The target was HypA from Clostridiaceae, a nickel metallochaperone involved in hydrogenase maturation. The site lay across a helix near its N terminus and a neighboring loop that runs into a strand, and the binder was a nanobody of 116 residues.

Target sequence: MHDSFLMQNISKGINEVCRKNNLKKVTLIDISVGFSSHITEKNLLEHLVDLNSEVVDENTQVKVNYEDMPELMAVIKKVEGEKR

Starting nanobody: EVQLVESGGGLVQPGRSLTLSCAASGFTIDNYIAGWYRQAPGKQRELVAAISVHDTDYADSVKGRFTISRDNAKNSIYLQMNSLRPEDTALYYCAAFDIVRDLPYWGQGTQVTVSS

Co-folded model of the target and the binder:
Amino acid sequence: MHDSFLMQNISKGINEVCRKNNLKKVTLIDISVGFSSHITEKNLLEHLVDLNSEVVDENTQVKVNYEDMPELMAVIKKVEGEKR
Amino acid sequence: EVQLVESGGGLVQPGRSLTLSCAASGFTIDNYIAGWYRQAPGKQRELVAAISVHDTDYADSVKGRFTISRDNAKNSIYLQMNSLRPEDTALYYCAAFDIVRDLPYWGQGTQVTVSS
Repeated sequence: MHDSFLMQNISKGINEVCRKNNLKKVTLIDISVGFSSHITEKNLLEHLVDLNSEVVDENTQVKVNYEDMPELMAVIKKVEGEKR
Repeated sequence: EVQLVESGGGLVQPGRSLTLSCAASGFTIDNYIAGWYRQAPGKQRELVAAISVHDTDYADSVKGRFTISRDNAKNSIYLQMNSLRPEDTALYYCAAFDIVRDLPYWGQGTQVTVSS
């Protein structure tokens, strides 16, 4: 089970996107993970509300796409939000 | 041009050690999540170890025996494999990806065979 490692790296990636794009609130997160991943839209949102509480809340839309990629690999496809 | 080149594989007896190396060129590996994956014949590729800026993660089957490390001056990652077992026999791949940039890179693999 490697969910903690991947969740932490997703959280850091979202913070980087928010910093670079000056986002104060995230409204959509679209991410791709491998078929073997235990990440779901529900559990990802729950973790991000906790880890990224300044920009993510319970109303943030999360899309998770499953693609042929190895365990622990993930790609943030899109982050939408409101600028500061 | 982006490349990952593995080396250090070979044939060893059970209980021995090997060190795998992966040299990156065309990008700075420190900015990436990097790791080692392996594939035995007839099996799916599986995670062995991963490293990010301050975190490491290991497959349960290798914890306590394998250690991943990074040397930024050499733009390389390593896998120290101790107490090798026949079930560690596989083609070992180095990989790197940036979760924001959608750039997964793979090496061609280096064979590790553990046999009497």

All structures and binding effects described here were computed rather than measured, so read them as predictions. Numbering is sequential along each chain and follows no antibody scheme.

In the starting model, the nanobody's Ile33 in CDR1 and several CDR2 residues gathered around Phe5 of the target helix. CDR3 reached both helix and strand, while framework residues Tyr37, Leu47 and Trp106 met the target loop from Pro70 to Met73. Each variant was built on the best design so far, the incumbent, and compared with it.

The first variant was Tyr58Asn + Asp102Phe. Tyr58 in CDR2 had only grazed target His2, and Asp102 in CDR3 had rested against target Val75. Predicted binding was greatly reduced, and no reliable binding arrangement emerged. A phenylalanine beside a valine looks chemically reasonable, but without dependable new contacts the loss could not be traced to either mutation.

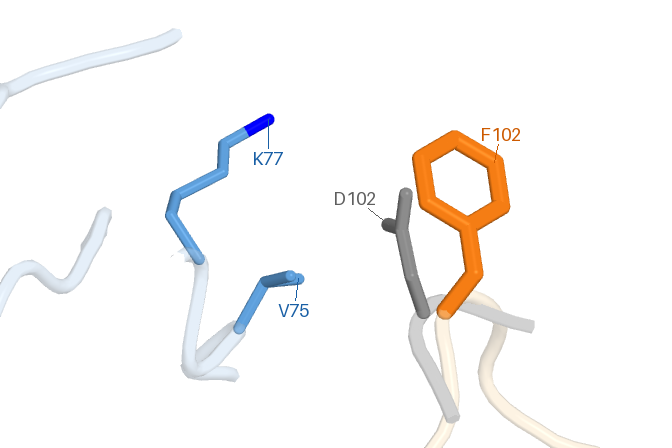
Asp102Phe is shown near target Val75 and Lys77, with the old side chain in gray, the new one in orange and target residues in blue. Here and below, any dashes link polar atoms that lie close in one sampled model; the text goes by what most predictions agree on, which may be fewer bonds.

Asp98His + Ile99Met changed adjacent CDR3 positions. Asp98 had no consistent partner, whereas Ile99 lay against target Ile10, Ala74 and Val75 and made a main-chain hydrogen bond to the backbone of Ile76. The pair was predicted to be beneficial and became the incumbent. Met99 kept that bond and contacted target Asn9, Ile10, Ala74 and Ile76, His98 brushed target Glu16, and the binder's Asp57 gained contact with target Leu72. Flexible methionine may fit well between helix and strand, and removing a negative charge near Glu16 may also have helped.

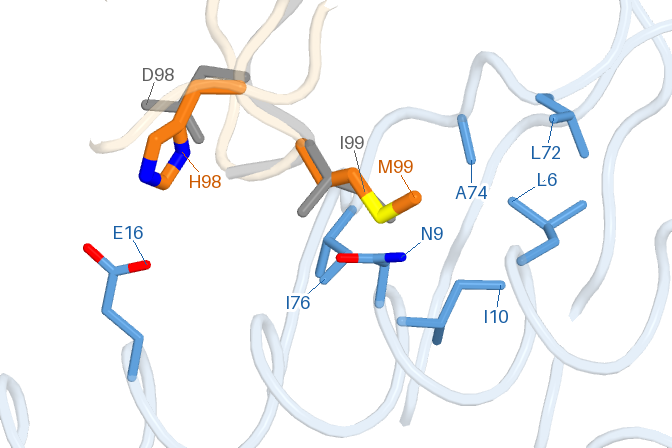
Asp98His + Ile99Met is shown with target Asn9, Ile10, Glu16, Ala74 and Ile76.

Asp55Gln + Asp57Lys replaced two acidic CDR2 residues. Both had touched target Phe5, and Asp57 had also met Leu72 and hydrogen-bonded to His2. The calculation strongly disfavored this variant and could not place it with confidence. A positive charge may be poorly tolerated beside the nonpolar Phe5 and Leu72, though the lysine was not tested alone.

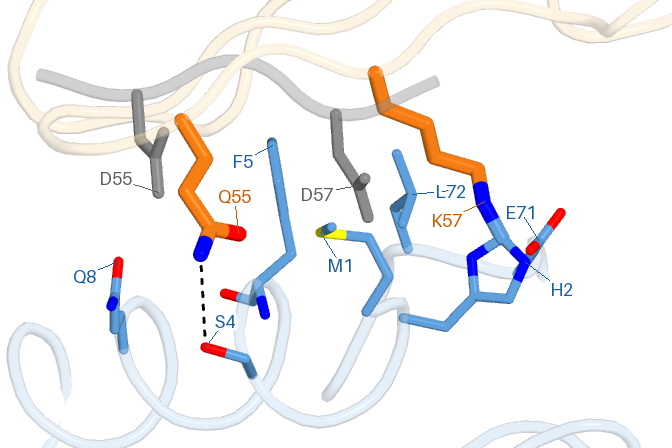
Asp55Gln + Asp57Lys is shown with target His2, Phe5, Gln8 and Leu72.

Met99Ile + Arg101Leu restored isoleucine where Met99 had bridged the target's helix and strand, and replaced an arginine with no lasting contact. Predicted affinity decreased. Ile99 reached the same target residues as methionine and kept the backbone bond, while Leu101 found no partner, so the contacts did not explain the decline.

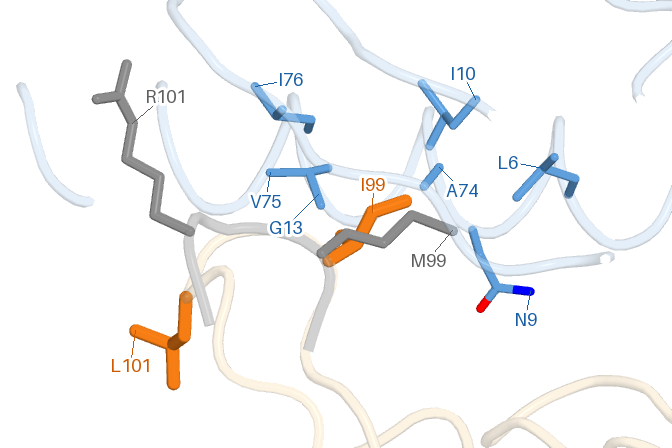
Met99Ile + Arg101Leu is shown with target Asn9, Ile10, Ala74 and Ile76.

In Thr56Leu + Arg101Lys, the same arginine was exchanged along with Thr56 of CDR2, which had skimmed target Phe5. The result was predicted to be neutral, and the incumbent stayed. Leu56 remained at the fringe of Phe5 and Lys101 just reached target Val75, suggesting that both were too peripheral to add much.

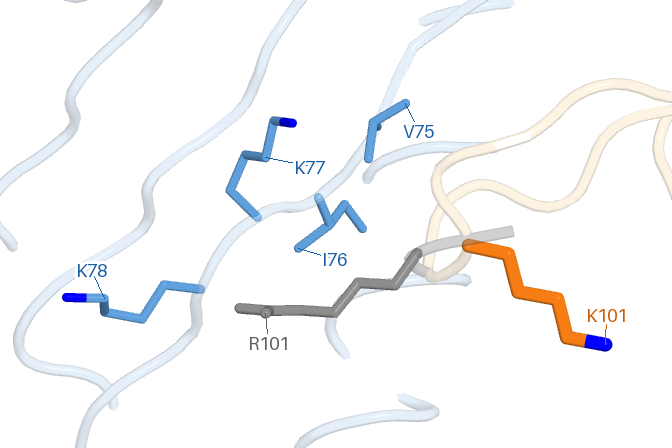
Arg101Lys is shown beside target Val75 through Lys78.

Ile51Met + Arg101Asp altered another CDR2 residue in marginal contact with target Phe5 and reversed the charge at position 101. Predicted binding was essentially unchanged, and neither mutation was kept. Met51 touched Phe5 just as lightly, and Asp101 had no regular partner. A positive charge at 101 therefore appeared unnecessary.

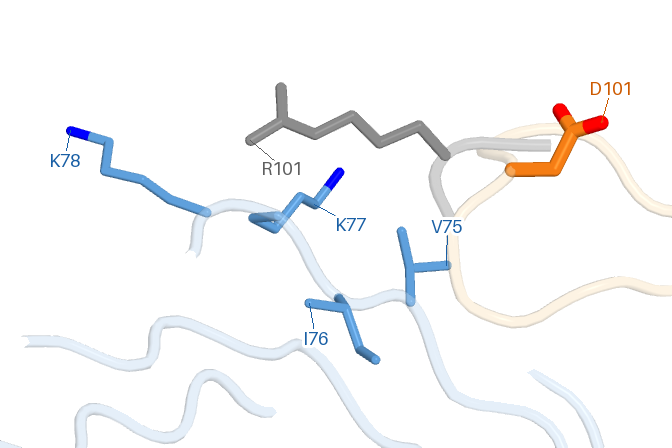
Arg101Asp is shown beside target Val75 through Lys78.

Ala50Trp + Thr56Met enlarged two CDR2 side chains, of which Ala50 had sat directly against target Phe5 and Thr56 at its edge. This was predicted to be highly deleterious, and no trustworthy complex was obtained. Since position 56 had accepted leucine, the likelier cause was tryptophan crowding the space that Phe5 occupied.

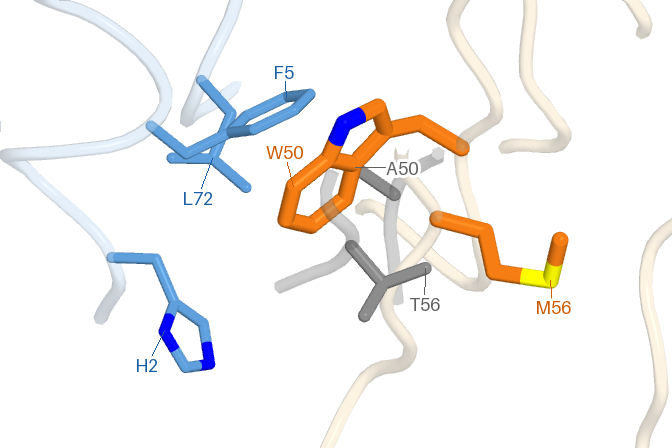
Ala50Trp + Thr56Met is shown with target His2, Phe5 and Leu72.

Ala50Asn + Val100Ile changed the same alanine beside target Phe5, together with a CDR3 valine that leaned on target Val17. Predicted affinity decreased sharply, leaving the binding geometry uncertain. Asparagine is larger and more polar than alanine and might be costly to bury against an aromatic ring, although Ile100 could have contributed.

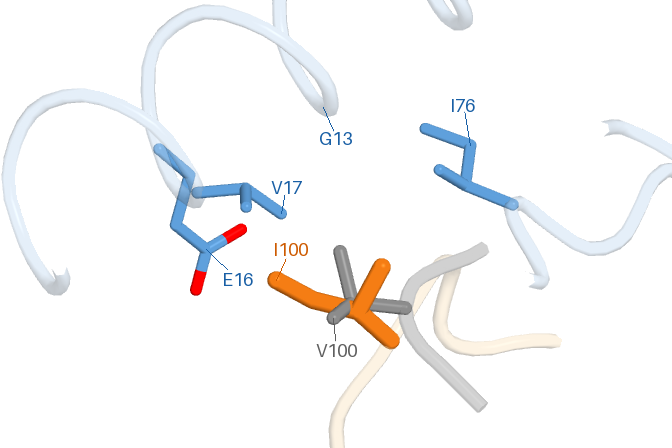
Val100Ile, overlaid on the earlier design's pose, is shown with target Gly13, Glu16, Val17 and Ile76.

Next came Phe97Leu + Met99Ile in CDR3. Phe97 had covered Leu72 and Met73 of the target loop, with Met99 lying between helix and strand. The combination was predicted to be harmful. Leu97 touched target Met73 and Val75 but not Leu72, and Ile99 lacked the Ala74 contact. The binder's Asp57, Val100 and Pro104 also lost packing against target His2, Val17 and Met73, respectively. The aromatic ring may help seat the wider interface, but its effect was not separated from that of Met99Ile.

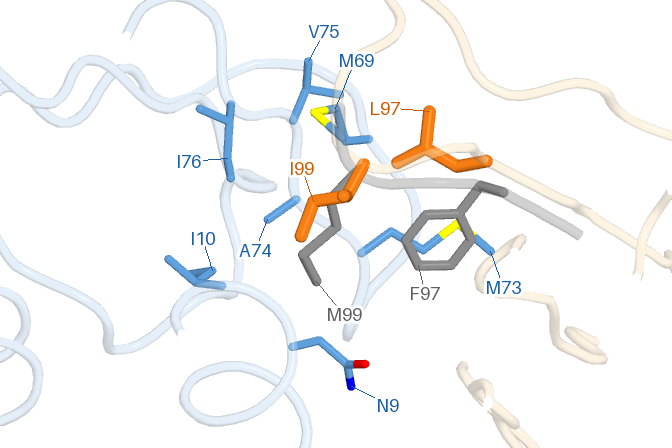
Phe97Leu + Met99Ile is shown with target Asn9, Ile10, Met73, Val75 and Ile76.

Thr56Phe + Arg101Trp put aromatic rings where threonine had grazed target Phe5 and arginine had lacked a steady partner. The calculation disfavored it. Phe56 made only glancing contact with Phe5, as did Trp101 with target Lys20. The rings probably added hydrophobic surface without burying much of it.

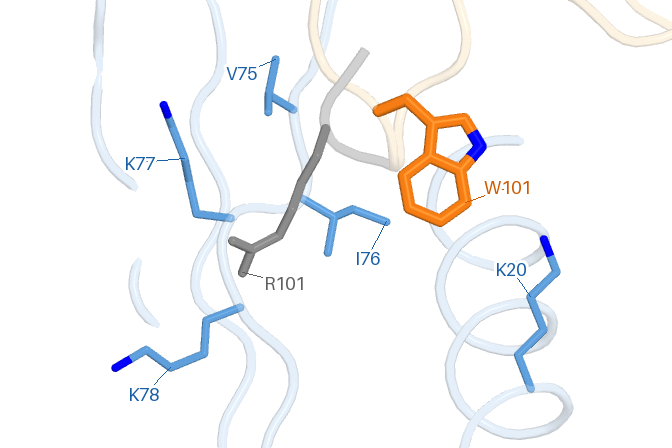
Arg101Trp is shown with target Lys20 and Val75 through Lys78.

Ala95Tyr + Val100Tyr replaced CDR3 residues that had lightly touched target Met73 and rested on target Val17, respectively. Predicted binding was reduced by a wide margin. Tyr95 pressed against Met73, Tyr100 reached Val17 and Ile76, and the binder's His54 met target Lys12. However, framework Tyr37 lost its packing with target Met73, and Leu47 with target Glu71. The tyrosines may have pushed the framework off the target loop, a reminder that new contacts can come at the expense of existing ones.

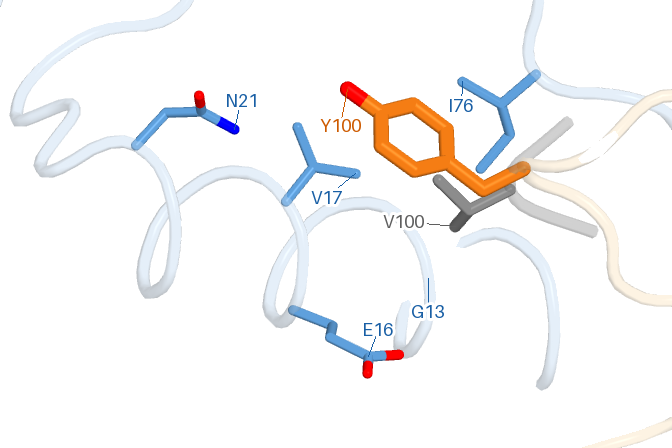
Val100Tyr is shown with target Glu16, Val17, Asn21 and Ile76.

Ile33Thr + Ser52Tyr changed two neighbors of target Phe5, with Ile33 also contacting target Asn9. The variant was predicted to be very harmful and gave no dependable pose. Either a smaller hydrophobic surface at 33 or excess bulk at 52 could have spoiled the fit around Phe5.

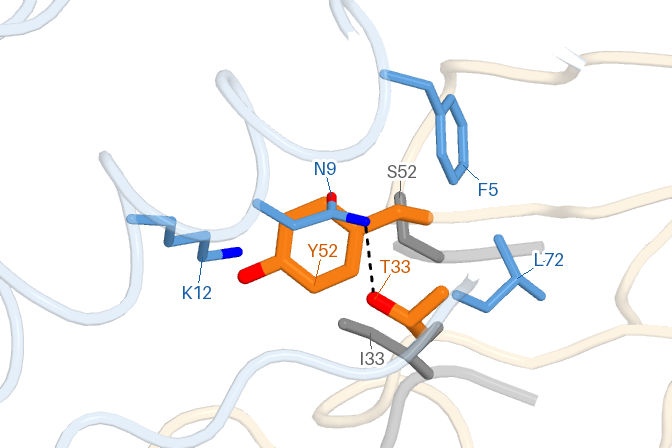
Ile33Thr + Ser52Tyr is shown with target Phe5, Asn9, Lys12 and Leu72.

Val53Gly + Asp57Tyr lay within CDR2. Val53 had no persistent contact, while Asp57 had hydrogen-bonded to target His2 and lain against His2, Phe5 and Leu72. Predicted affinity increased, and both mutations were carried forward. Tyr57 kept those neighbors without the hydrogen bond, and Gly53 remained out of contact. An aromatic ring plausibly suits this largely nonpolar patch better than a charged group, consistent with the earlier lysine variant, though glycine might also have eased the loop's conformation.

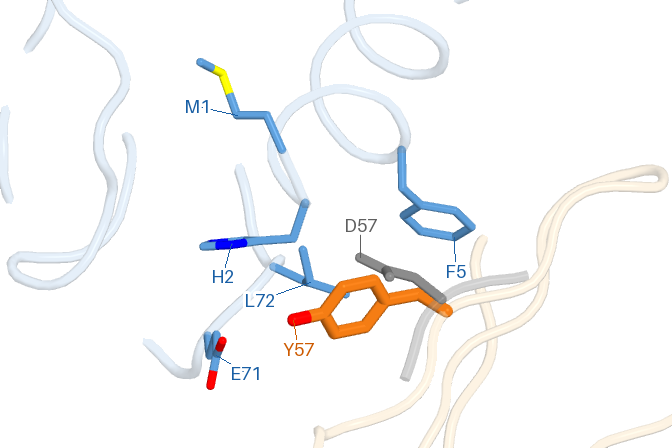
Asp57Tyr is shown with target His2, Phe5 and Leu72.

Met99Ile + Pro104Tyr exchanged the methionine between the target's helix and strand and a CDR3 proline lying on target Met73. It was predicted to be harmless but offered no gain, so the incumbent stood. Tyr104 retained Met73, and both Ile99 and Asp102 picked up target Val75. The binder's Arg101 no longer sat near the like charge of target Lys20, but Tyr37 lost target Met73 and Val100 lost target Ile76. These gains and losses may have balanced.

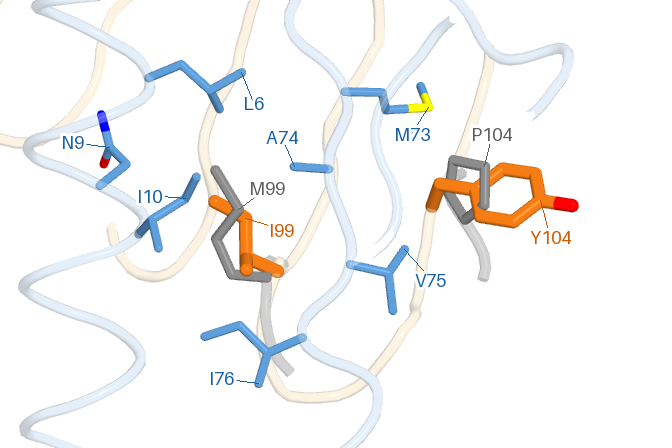
Met99Ile + Pro104Tyr is shown with target Ile10, Met73, Val75 and Ile76.

Ser52Ile + Met99Asp replaced that methionine along with Ser52, which in the incumbent touched target Phe5 and hydrogen-bonded to Asn9. The calculation heavily disfavored the pair and yielded no convincing complex. Isoleucine cannot make serine's side-chain hydrogen bond, and aspartate would bring a charge among target Ile10, Ala74 and Ile76, so either could have been responsible.

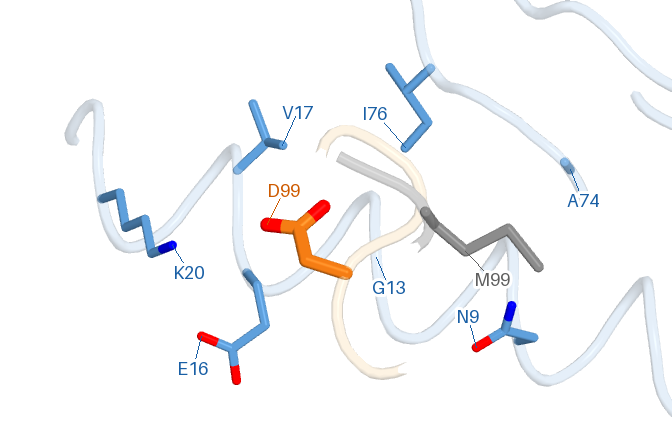
Met99Asp is shown with target Asn9, Gly13, Ala74 and Ile76.

Pro104Ala, on its own, removed the proline ring that had rested on target Met73. Predicted binding was improved, making this the incumbent. Ala104 only skimmed Met73, while Val100 gained target Glu16 and Asp102 gained target Val75. Tyr37 lost target Met73 and Val100 lost target Ile76. Removing proline's constraint may have let CDR3 settle differently, but similar shifts accompanied the neutral variant containing Tyr104, so the contacts explained the gain only in part.

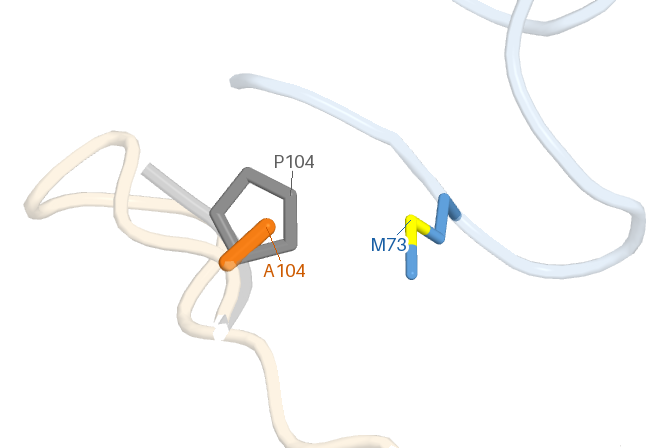
Pro104Ala is shown beside target Met73.

His98Asn replaced a histidine in faint contact with target Glu16. The mutation was predicted to be neutral and was not adopted. Asn98 had no stable partner, Tyr37 regained target Met73, and Tyr57 lost target Leu72. Histidine itself thus seemed dispensable at this position.

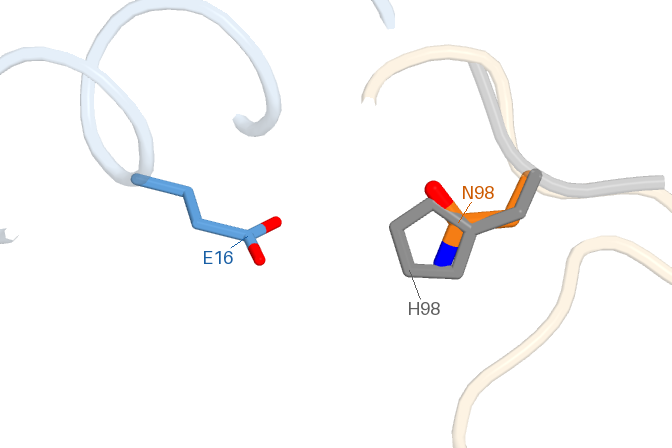
His98Asn is shown beside target Glu16.

Phe97Ala + Met99Ile changed two CDR3 residues. Phe97 had lain over target Leu72 and Met73, while Met99 had contacted target Asn9, Ile10, Ala74 and Ile76. The pair was predicted to be severely deleterious, and the nanobody could not be positioned reliably. The other variants containing Met99Ile had been neutral or less harmful, so the likelier cause was the cut from an aromatic ring to a methyl group, which would leave a gap against the target loop. The milder loss with the mid-sized Leu97, on an earlier incumbent, fitted that reading.

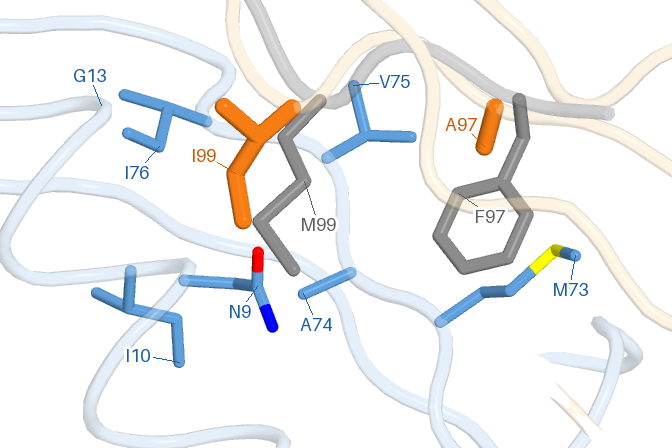
Phe97Ala + Met99Ile is shown with target Asn9, Ile10, Met73, Ala74 and Ile76.

Asp55Ser shortened a CDR2 side chain that had touched target Phe5 and formed a salt bridge with Lys12. Predicted binding was about unchanged, and the incumbent was retained. Ser55 kept the Phe5 contact without the salt bridge. That charge pair probably contributed little, as is common when water competes for both partners.

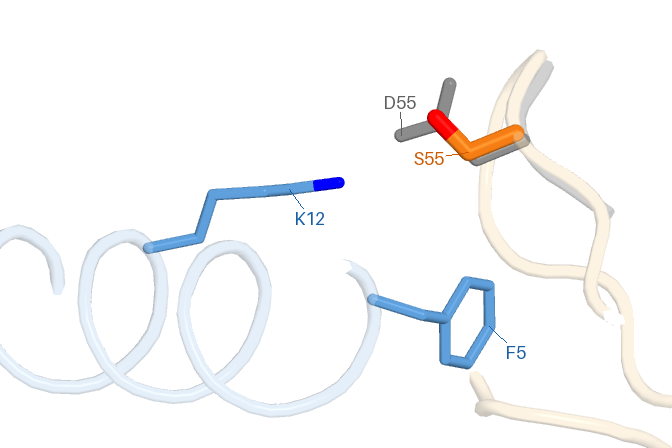
Asp55Ser is shown with target Phe5 and Lys12.

The best design overall carried Val53Gly + Asp57Tyr + Asp98His + Ile99Met + Pro104Ala. Its predicted binding was greatly improved over the start, and its interface was modeled with confidence.

Final nanobody: EVQLVESGGGLVQPGRSLTLSCAASGFTIDNYIAGWYRQAPGKQRELVAAISGHDTYYADSVKGRFTISRDNAKNSIYLQMNSLRPEDTALYYCAAFHMVRDLAYWGQGTQVTVSS

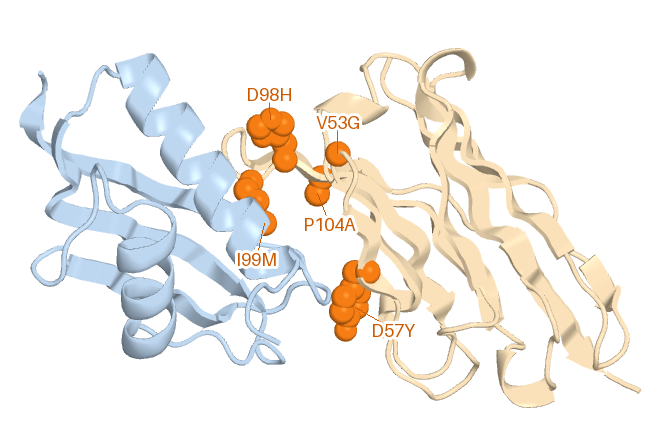
The whole final complex is shown with the target in pale blue, the binder in pale orange and side chains that differ from the start as orange spheres.

Taken together, the predictions favored a binder that closely surrounded target Phe5, with isoleucine at 33, small residues at 50 and 52, and tyrosine at 57, where it also reached target Leu72. Ser52 additionally supplied a hydrogen bond to target Asn9. Against the target loop, they favored aromatic Phe97 supported by framework Tyr37, Leu47 and Trp106, which were never varied. Between helix and strand, they favored a hydrophobic residue at 99 with its backbone bonded to target Ile76, methionine perhaps more than isoleucine, beside a compact Val100 on target Val17. Alanine was preferred to proline at 104, the only gain isolated to one mutation.

Binder positions 51, 55, 56, 98 and 101 accepted some substitutions without predicted benefit. The calculations disfavored variants with larger residues at 50, 52, 95, 100 or 102, smaller ones at 97, lysine at 57, aspartate at 99, or aromatic rings at the peripheral positions 56 and 101. Each of those warnings came from paired mutations, so it applies most firmly to the combination tested.